The target is pyridoxamine 5'-phosphate oxidase from Streptomyces, or possibly one domain of it. The site spans helices, strands and loops, and the binder is an antibody Fv.

Target sequence: MSPDHPQLTAAARGFLALPRTATLTTLRPDGTPHVAPVRFTFDASTGLARVATRAGARKARNVSAGGPAARVALCQADGFRWITLEGRASVEGDPVRLKEAVRRYTARYGAAPPAPPDLAVIEIAVDRVLSLNV

Starting design: VH: EVQLVESGGGLVQPGGSLRLSCAASGFTSKISLTNWVRQAPGKGLEWVGQIFRVNNSSTTHYAESVKGRFTISRDDSKNSLYLQMNSLKTEDTAVYYCARFEASPEYPLYWGQGTTVTVSS VL: DIVMTQTPLSLSVTPGQPASISCKSSQSLVDESGDSQLNWVLQKPGQSPQRLIYEASNRDSGVPDRFSGSGSGTDFTLKISRVEAEDVGVYYCMQDLGVITFGQGTKLEIK

In silico complex, binder last:
Amino acid sequence: MSPDHPQLTAAARGFLALPRTATLTTLRPDGTPHVAPVRFTFDASTGLARVATRAGARKARNVSAGGPAARVALCQADGFRWITLEGRASVEGDPVRLKEAVRRYTARYGAAPPAPPDLAVIEIAVDRVLSLNV
Amino acid sequence: EVQLVESGGGLVQPGGSLRLSCAASGFTSKISLTNWVRQAPGKGLEWVGQIFRVNNSSTTHYAESVKGRFTISRDDSKNSLYLQMNSLKTEDTAVYYCARFEASPEYPLYWGQGTTVTVSS
Amino acid sequence: DIVMTQTPLSLSVTPGQPASISCKSSQSLVDESGDSQLNWVLQKPGQSPQRLIYEASNRDSGVPDRFSGSGSGTDFTLKISRVEAEDVGVYYCMQDLGVITFGQGTKLEIK
Repeated sequence: MSPDHPQLTAAARGFLALPRTATLTTLRPDGTPHVAPVRFTFDASTGLARVATRAGARKARNVSAGGPAARVALCQADGFRWITLEGRASVEGDPVRLKEAVRRYTARYGAAPPAPPDLAVIEIAVDRVLSLNV
Repeated sequence: EVQLVESGGGLVQPGGSLRLSCAASGFTSKISLTNWVRQAPGKGLEWVGQIFRVNNSSTTHYAESVKGRFTISRDDSKNSLYLQMNSLKTEDTAVYYCARFEASPEYPLYWGQGTTVTVSS
Repeated sequence: DIVMTQTPLSLSVTPGQPASISCKSSQSLVDESGDSQLNWVLQKPGQSPQRLIYEASNRDSGVPDRFSGSGSGTDFTLKISRVEAEDVGVYYCMQDLGVITFGQGTKLEIK
């Protein structure tokens, strides 16, 4: 029995700990990509990435429309150094998950995320990691 | 076919209470944002409050003019939302609509037919 | 709350002629995904409101192509290229970036 998520080197975890933005790629229902900058957190112990979002935003609607099969990609880059986290995503909104997402976001970025009335979290179960120069 | 149907309106004295219902049918998404919107006679549309639902969880928000007096709740077994209106004022006289964003790619907005609340002595 | 301001508040139009309604918001309606969260809603006499336009320029299903929306950020316009008798009613701009707020409404009548 192996973990269901990729293990990261210490260098990769260090790179992902920097409070940078990433791009999130989601698929529209017609299969075309949508790409926008996001802030995110990654929990290496569980393989879970989190993106706070409005539920009404295009990225959240794209994940919701894809159902349990929705795949997304997060890419954090700094010049020629980059990591892409790929996985299945869902939109979650229960108070426990939201509180955890806010706590992790605040720890990484130094301030709470925006709190719109339809605040939700995209949870990404990372199952593939691509990287270069990290 | 999706439908929203409001009910429970009527005539009530100031200080009284009413409970409005918004019955939903034909919706399949577990993520939705439903708003209560009212329209006083001869006036424009005014947002009252909302309930944001994700699976079994929900959060609510209210306009300042109704905060503390109105409460939105849900009953999943009846596919219904409620607006409990307490301490009613004459200024609350309006047609009340429920308006629901459905979590699909175009984020369609569905409206019910409205239910009339009259608050007068 | 985001304040929405419509002009004009009423319009009287000869059938077949164009109509234009302006909406300004107190802050940008562009969300984190890059689209303006601005809707146009029509309430015909005696009816419930119904949305015509979402994300500033996208027509809902069944809305005639004589309706077009434009603008981004804080300034938006609804145009009707040729007004028909069935177009009478009150037009509202409505933002859904935050809690919903509406413009004051523009009453369109046939003269």

Binder residues carry H: or L: for the heavy or light chain, target residues have no prefix, and numbering is sequential along each chain. The site includes a basic stretch (R54, R58, K59, R61) and the segments V91 to P95 and P117 to A120. All structures and outcomes here come from computation, not experiment. Each variant is compared with the parent sequence, the best design up to that point.

## Variant 1

H:F52 rests against A55, D118 and A120, L:D96 has a backbone hydrogen bond to R54, and L:V99 touches P117. What do H:F52->G, L:D96->I and L:V99->A do?

Result: The variant is a far poorer predicted binder, with no reliable pose. Lost hydrophobic packing is a plausible cause, though the substitutions cannot be separated.

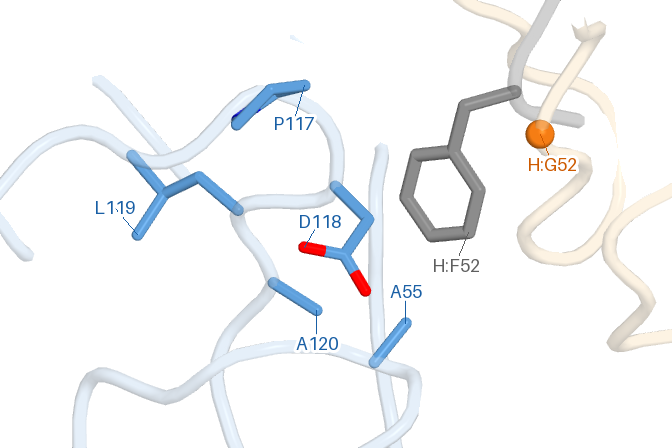
H:F52->G near A55, D118 and A120, with the old side chain gray, the new one orange and target residues blue. Only one of the repeated predictions is pictured each time, with dashes for its possible hydrogen bonds; some don't hold up in repeat predictions, and the text doesn't count them.

## Variant 2

L:S33 hydrogen-bonds with H34 and the backbone of R58 and K59, while L:G98 grazes P117. What follows from L:S33->Y and L:G98->I, with H:F52->R beside A55?

Result: Again the design is a much poorer predicted binder. It cannot be placed with confidence, so no contacts explain the loss.

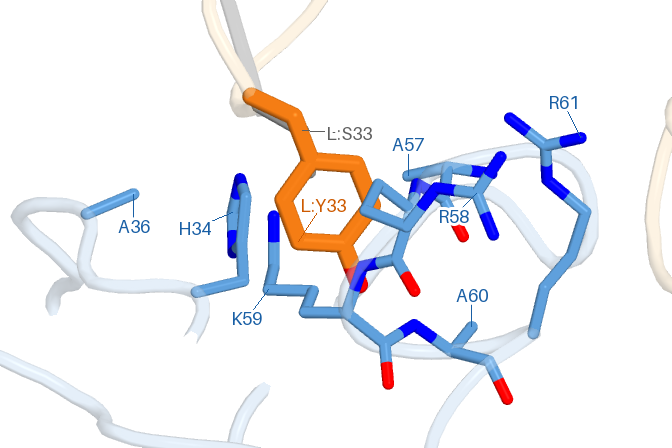
L:S33->Y near H34, R58 and K59, overlaid on the parent's pose.

## Variant 3

What if L:S33->D alone replaces that serine beside H34, R58 and K59?

Result: This is a better predicted binder and becomes the parent sequence. Aspartate keeps the hydrogen bonds to the R58 and K59 backbone and adds a salt bridge with K59. A short acid probably suits this basic stretch.

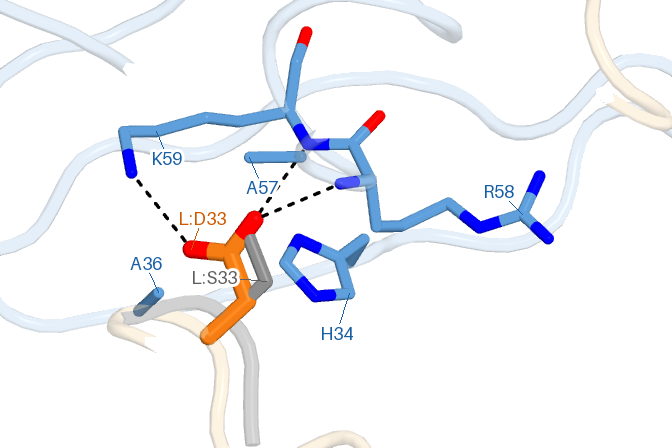
L:S33->D beside H34, R58 and K59.

## Variant 4

H:V54 lies against G93. Does H:V54->I make a difference?

Result: Predicted binding is about the same, and the parent sequence stays. Isoleucine also reaches E92, apparently to little effect.

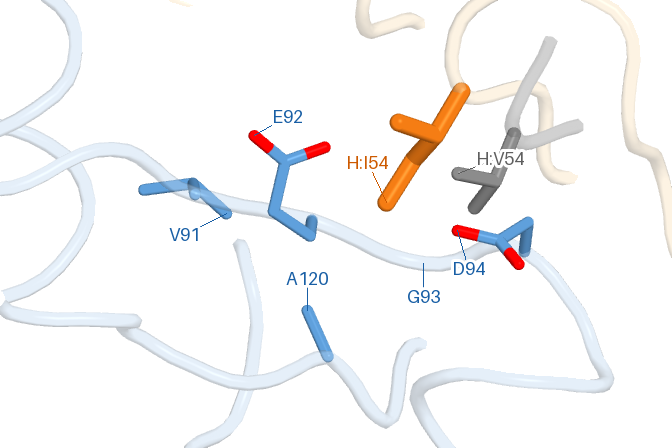
H:V54->I beside V91, E92 and G93.

## Variant 5

H:S32 and H:A103 make no lasting target contact, and H:S104 only brushes R61. How do H:S32->Y, H:A103->L and H:S104->T fare?

Result: Together they give a better predicted binder, and all are carried forward. H:L103 now packs against A55, while H:Y32 and H:T104 gain no contacts and H:I31 loses its packing with V91. The leucine's nonpolar contact may explain the gain, but it is not tested alone.

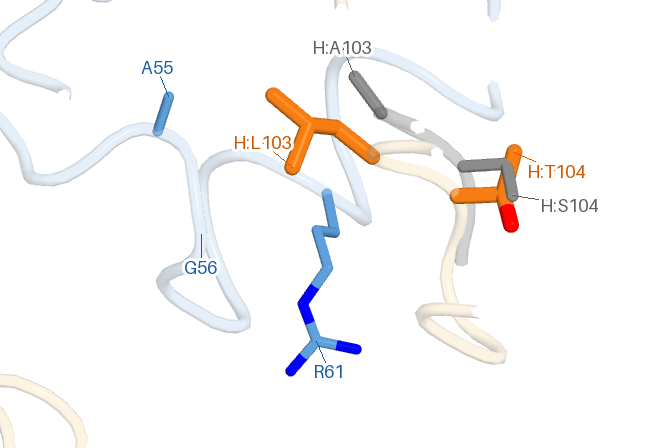
H:A103->L and H:S104->T near A55, G56 and R61.

## Variant 6

H:I31 skims S64 and V91, H:Y107 covers G56 and R61, and L:V99 meets P117. What comes of H:I31->V, H:Y107->G and L:V99->W?

Result: The variant is a comparable predicted binder and is not kept. Tryptophan still meets P117, valine has no steady partner, and glycine scarcely reaches R61. That arginine loses its salt bridge with L:E55 but gains backbone hydrogen bonds from H:E102 and H:T104, which may compensate.

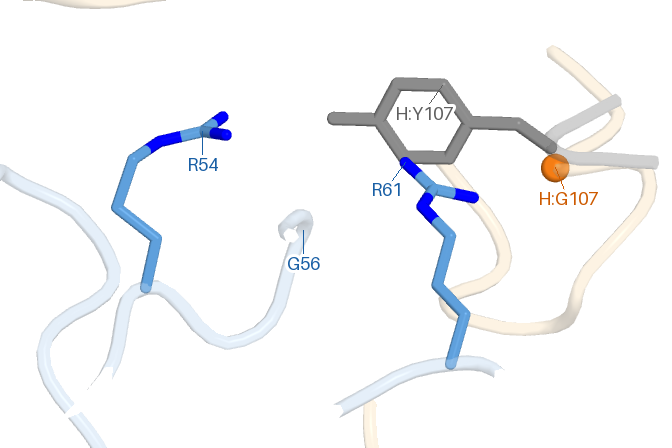
H:Y107->G near R54, G56 and R61.

## Variant 7

L:E32 and L:D33 both form salt bridges with K59, L:E32 also hydrogen-bonds to T53 and the R54 backbone, and L:L97 leans on R54. What about L:E32->Y, L:D33->S and L:L97->A?

Result: A far poorer predicted binder emerges. Tyrosine lies against P114 instead, alanine hardly reaches R54, and serine keeps hydrogen bonds but has no charge. Removing the acids around K59 probably contributes.

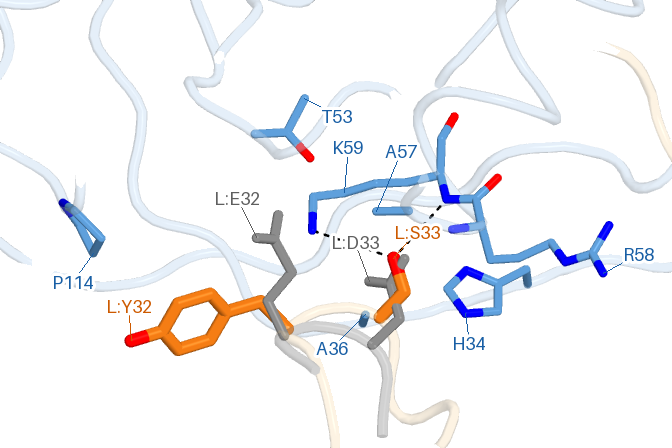
L:D33->S and L:E32->Y near T53, K59 and P114.

## Variant 8

L:D31 forms a salt bridge with R54. How does L:D31->E compare?

Result: It is a poorer predicted binder. Glutamate only grazes R54 and A57, and the bridge is gone. Since the charge is unchanged, the extra methylene probably misplaces the carboxylate.

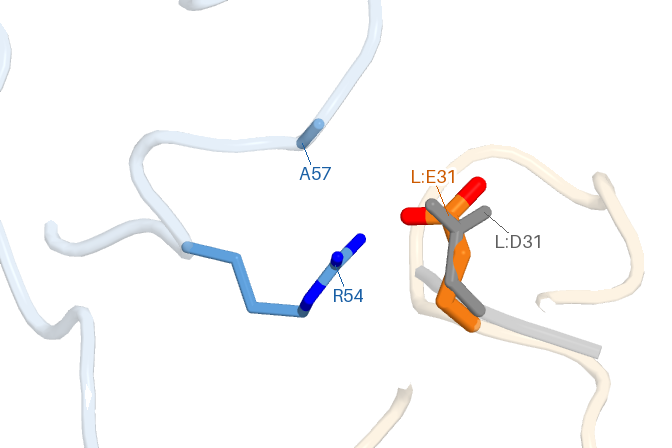
L:D31->E beside R54 and A57.

## Variant 9

H:V54 contacts E92 and G93, H:N55 brushes E92, and H:Y107 rests on G56 and R61. What is the effect of H:V54->L, H:N55->D and H:Y107->W?

Result: The combination is a poorer predicted binder. Leucine keeps the valine's contacts and tryptophan adds A55, but H:D55 puts a negative charge near E92. Repulsion may outweigh the added packing.

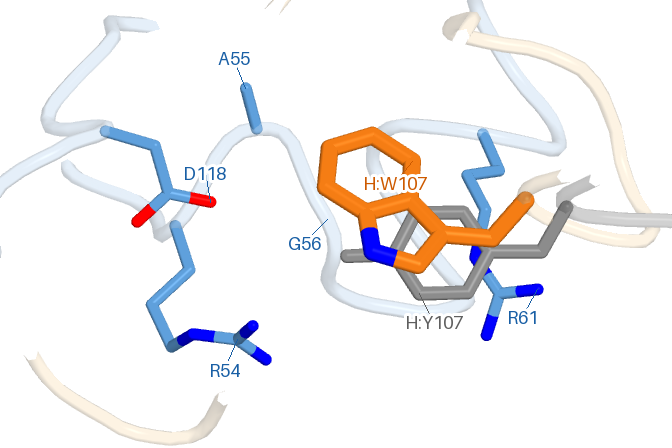
H:Y107->W near A55, G56 and R61.

## Variant 10

What happens when L:D31->W puts an aromatic ring in place of the acid paired with R54?

Result: Tryptophan makes a poorer predicted binder. It packs against T53, R54 and P116, but the salt bridge disappears and L:D33 loses contacts with H34, R58 and the K59 backbone. Bulk seems to disturb the loop without making up for the charge.

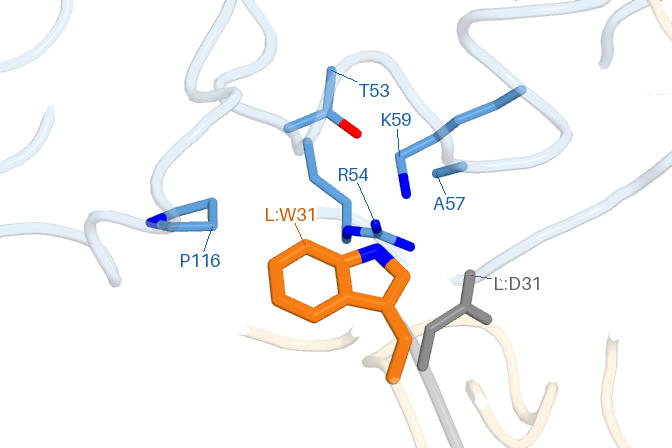
L:D31->W near T53, R54 and P116.

## Variant 11

H:F52 touches A55, D118 and A120, H:V54 meets E92 and G93, and L:D96 bonds through its backbone to R54. Where do H:F52->L, H:V54->I and L:D96->N lead?

Result: The variant is a better predicted binder and the new parent sequence. Leucine keeps A55 and D118, isoleucine adds V91, and asparagine preserves the backbone bond. H:T104 and H:P105 also engage R61 more fully. Isoleucine alone changed little earlier, so the gain probably involves the other substitutions or their combination with it.

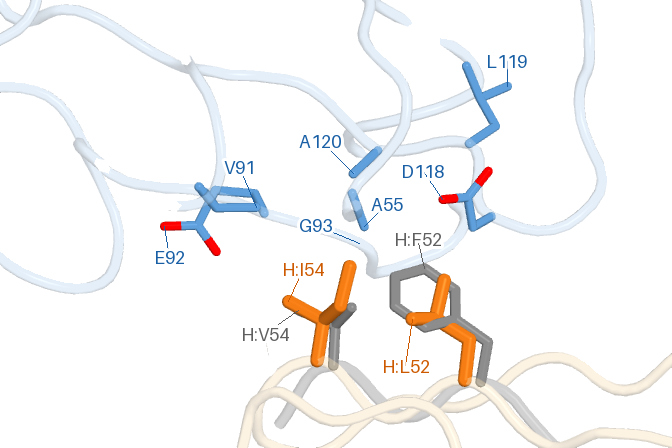
H:F52->L and H:V54->I near A55, V91, E92 and D118.

## Variant 12

H:L52 contacts A55 and D118, H:I54 spans V91 to G93, and L:D33 pairs with K59. How do H:L52->F, H:I54->V and L:D33->E compare?

Result: They yield a poorer predicted binder. Glutamate keeps the salt bridge and phenylalanine regains A120, but the V91 packing and the recently gained R61 contacts are lost. The heavy-chain reversions may be responsible, though the longer acid could contribute.

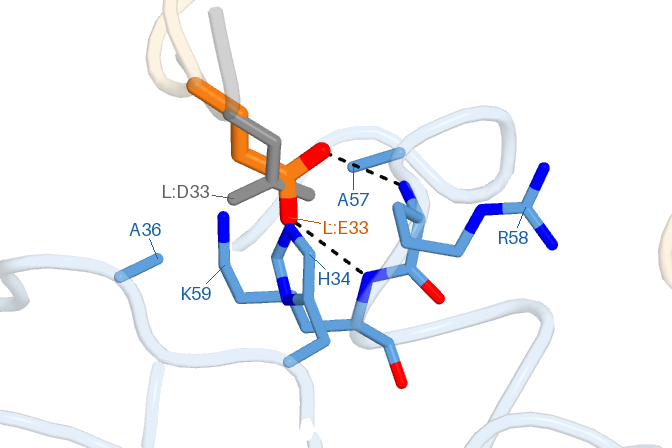
L:D33->E beside H34, R58 and K59.

## Variant 13

H:I31 grazes S64, H:L52 sits against A55 and D118, and L:V99 touches P117. What do H:I31->V, H:L52->N and L:V99->P bring?

Result: This design is a poorer predicted binder. Valine and proline keep the old contacts, while asparagine gives up A55 and hydrogen-bonds to the P117 backbone. A polar bond may be an inadequate replacement for nonpolar packing here.

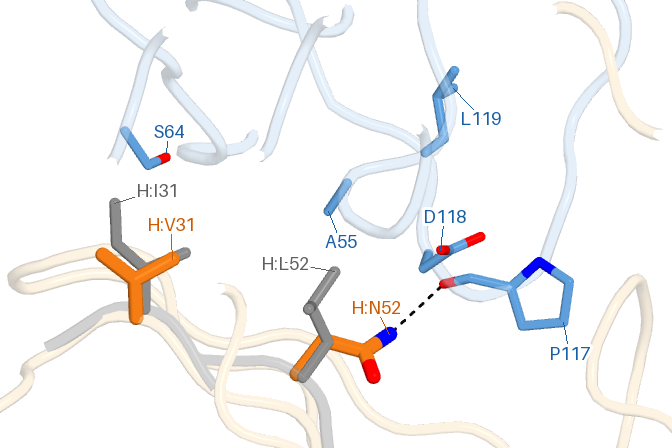
H:L52->N and H:I31->V near A55, S64, P117 and D118.

## Variant 14

With H:I31 only brushing S64, what does H:I31->V do alone?

Result: Predicted binding is essentially unchanged, and the substitution is not kept. Valine is just as peripheral, which suggests that the previous loss came from the other substitutions.

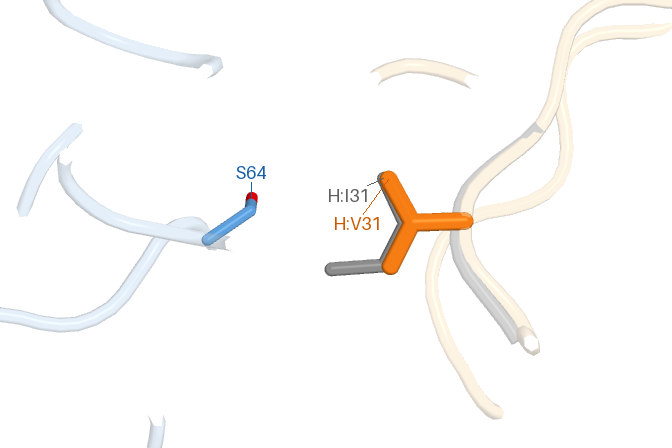
H:I31->V near S64.

## Variant 15

H:I54 spans V91 to G93, H:L103 touches A55, and H:T104 has a backbone hydrogen bond to R61. What follows from H:I54->V, H:L103->A and H:T104->S?

Result: The smaller side chains make a poorer predicted binder. Valine loses V91, alanine loses A55, and serine barely reaches R61. These contacts appear to matter as a group.

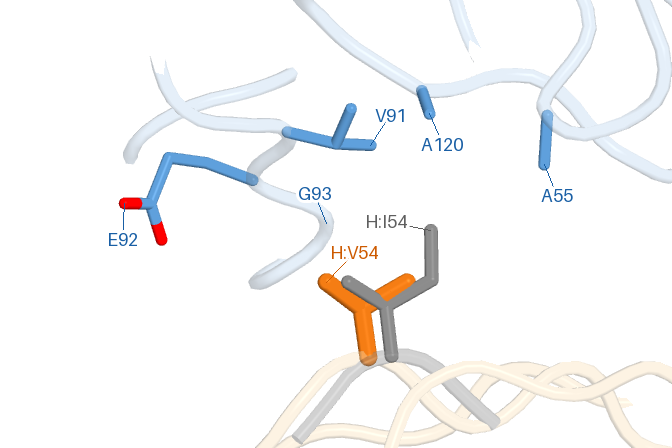
H:I54->V beside V91, E92 and G93.

## Variant 16

H:L103 meets A55, H:P105 nestles against P29, R61 and A65, and L:D31 pairs with R54. How do H:L103->H, H:P105->Q and L:D31->L fare?

Result: The variant is a far poorer predicted binder. Histidine gains hydrogen bonds to S64 and the A55 backbone, but glutamine packs only against P29. Leucine cannot form the R54 salt bridge, and L:E32 loses its bonds to T53 and R54. The earlier substitutions of L:D31 suggest that its removal explains part of the drop.

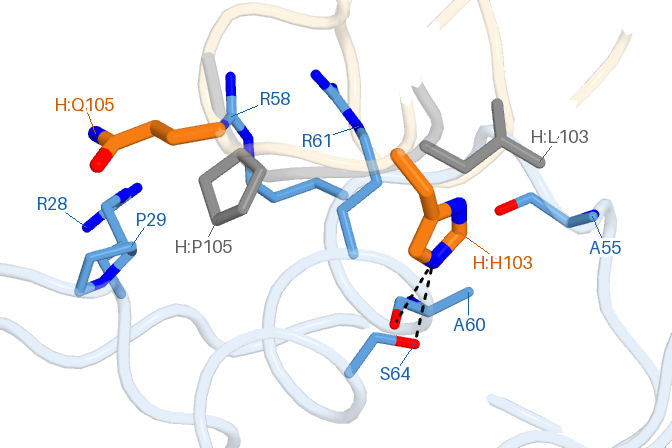
H:P105->Q and H:L103->H near P29, A55, R61 and S64.

## Variant 17

H:L52 contacts A55 and D118, H:L103 also meets A55, and H:Y107 lies on R61. What comes of H:L52->P, H:L103->S and H:Y107->A?

Result: This is a much poorer predicted binder. Packing fades at each substituted position, and H:I54 and H:S57 lose packing with V91, E92 and D94. Smaller side chains, and perhaps a loop distorted by proline, are likely causes.

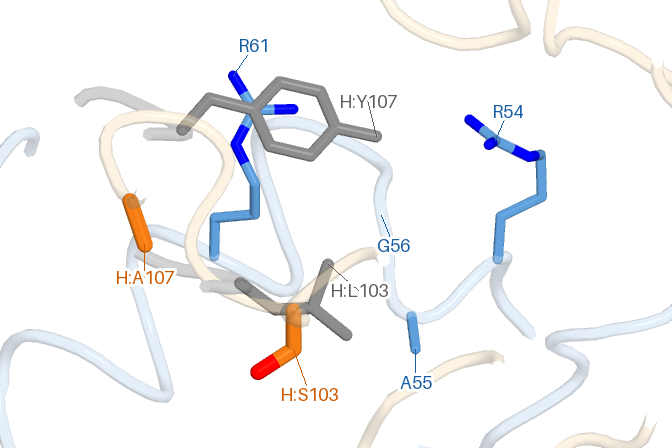
H:L103->S and H:Y107->A near A55, G56 and R61.

## The resulting design

Variant 11 is the best overall and a far better predicted binder than the starting design, with a confidently modelled interface. It carries H:S32->Y, H:F52->L, H:V54->I, H:A103->L, H:S104->T, L:S33->D and L:D96->N.

Final sequence: VH: EVQLVESGGGLVQPGGSLRLSCAASGFTSKIYLTNWVRQAPGKGLEWVGQILRINNSSTTHYAESVKGRFTISRDDSKNSLYLQMNSLKTEDTAVYYCARFELTPEYPLYWGQGTTVTVSS VL: DIVMTQTPLSLSVTPGQPASISCKSSQSLVDEDGDSQLNWVLQKPGQSPQRLIYEASNRDSGVPDRFSGSGSGTDFTLKISRVEAEDVGVYYCMQNLGVITFGQGTKLEIK

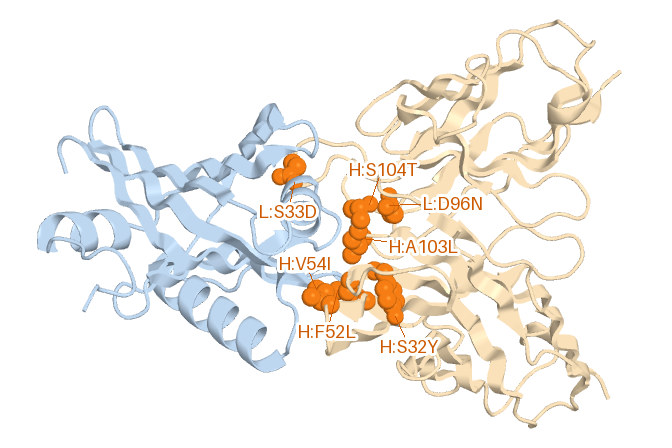
The final complex, with the target pale blue, the binder pale orange and side chains that differ from the start as orange spheres.

## What this target wants

The predictions favor light-chain acids facing the basic stretch. Single substitutions give the clearest evidence, supporting L:D31 against R54 and L:D33 against K59. In the model, L:E32 also pairs with K59, L:D35 with R58, and L:E55 with R58 and R61.

On the heavy chain they favor nonpolar packing: H:L52 and H:L103 around A55, H:I54 along V91 to G93, and H:P105 against P29, R61 and A65. These preferences rest on combined substitutions and are less certain individually.

The predictions argue against lengthening L:D31 or removing its charge and, more tentatively, against stripping the acids from around K59, placing an acid beside E92, or replacing H:L52 with glycine, proline or a polar residue.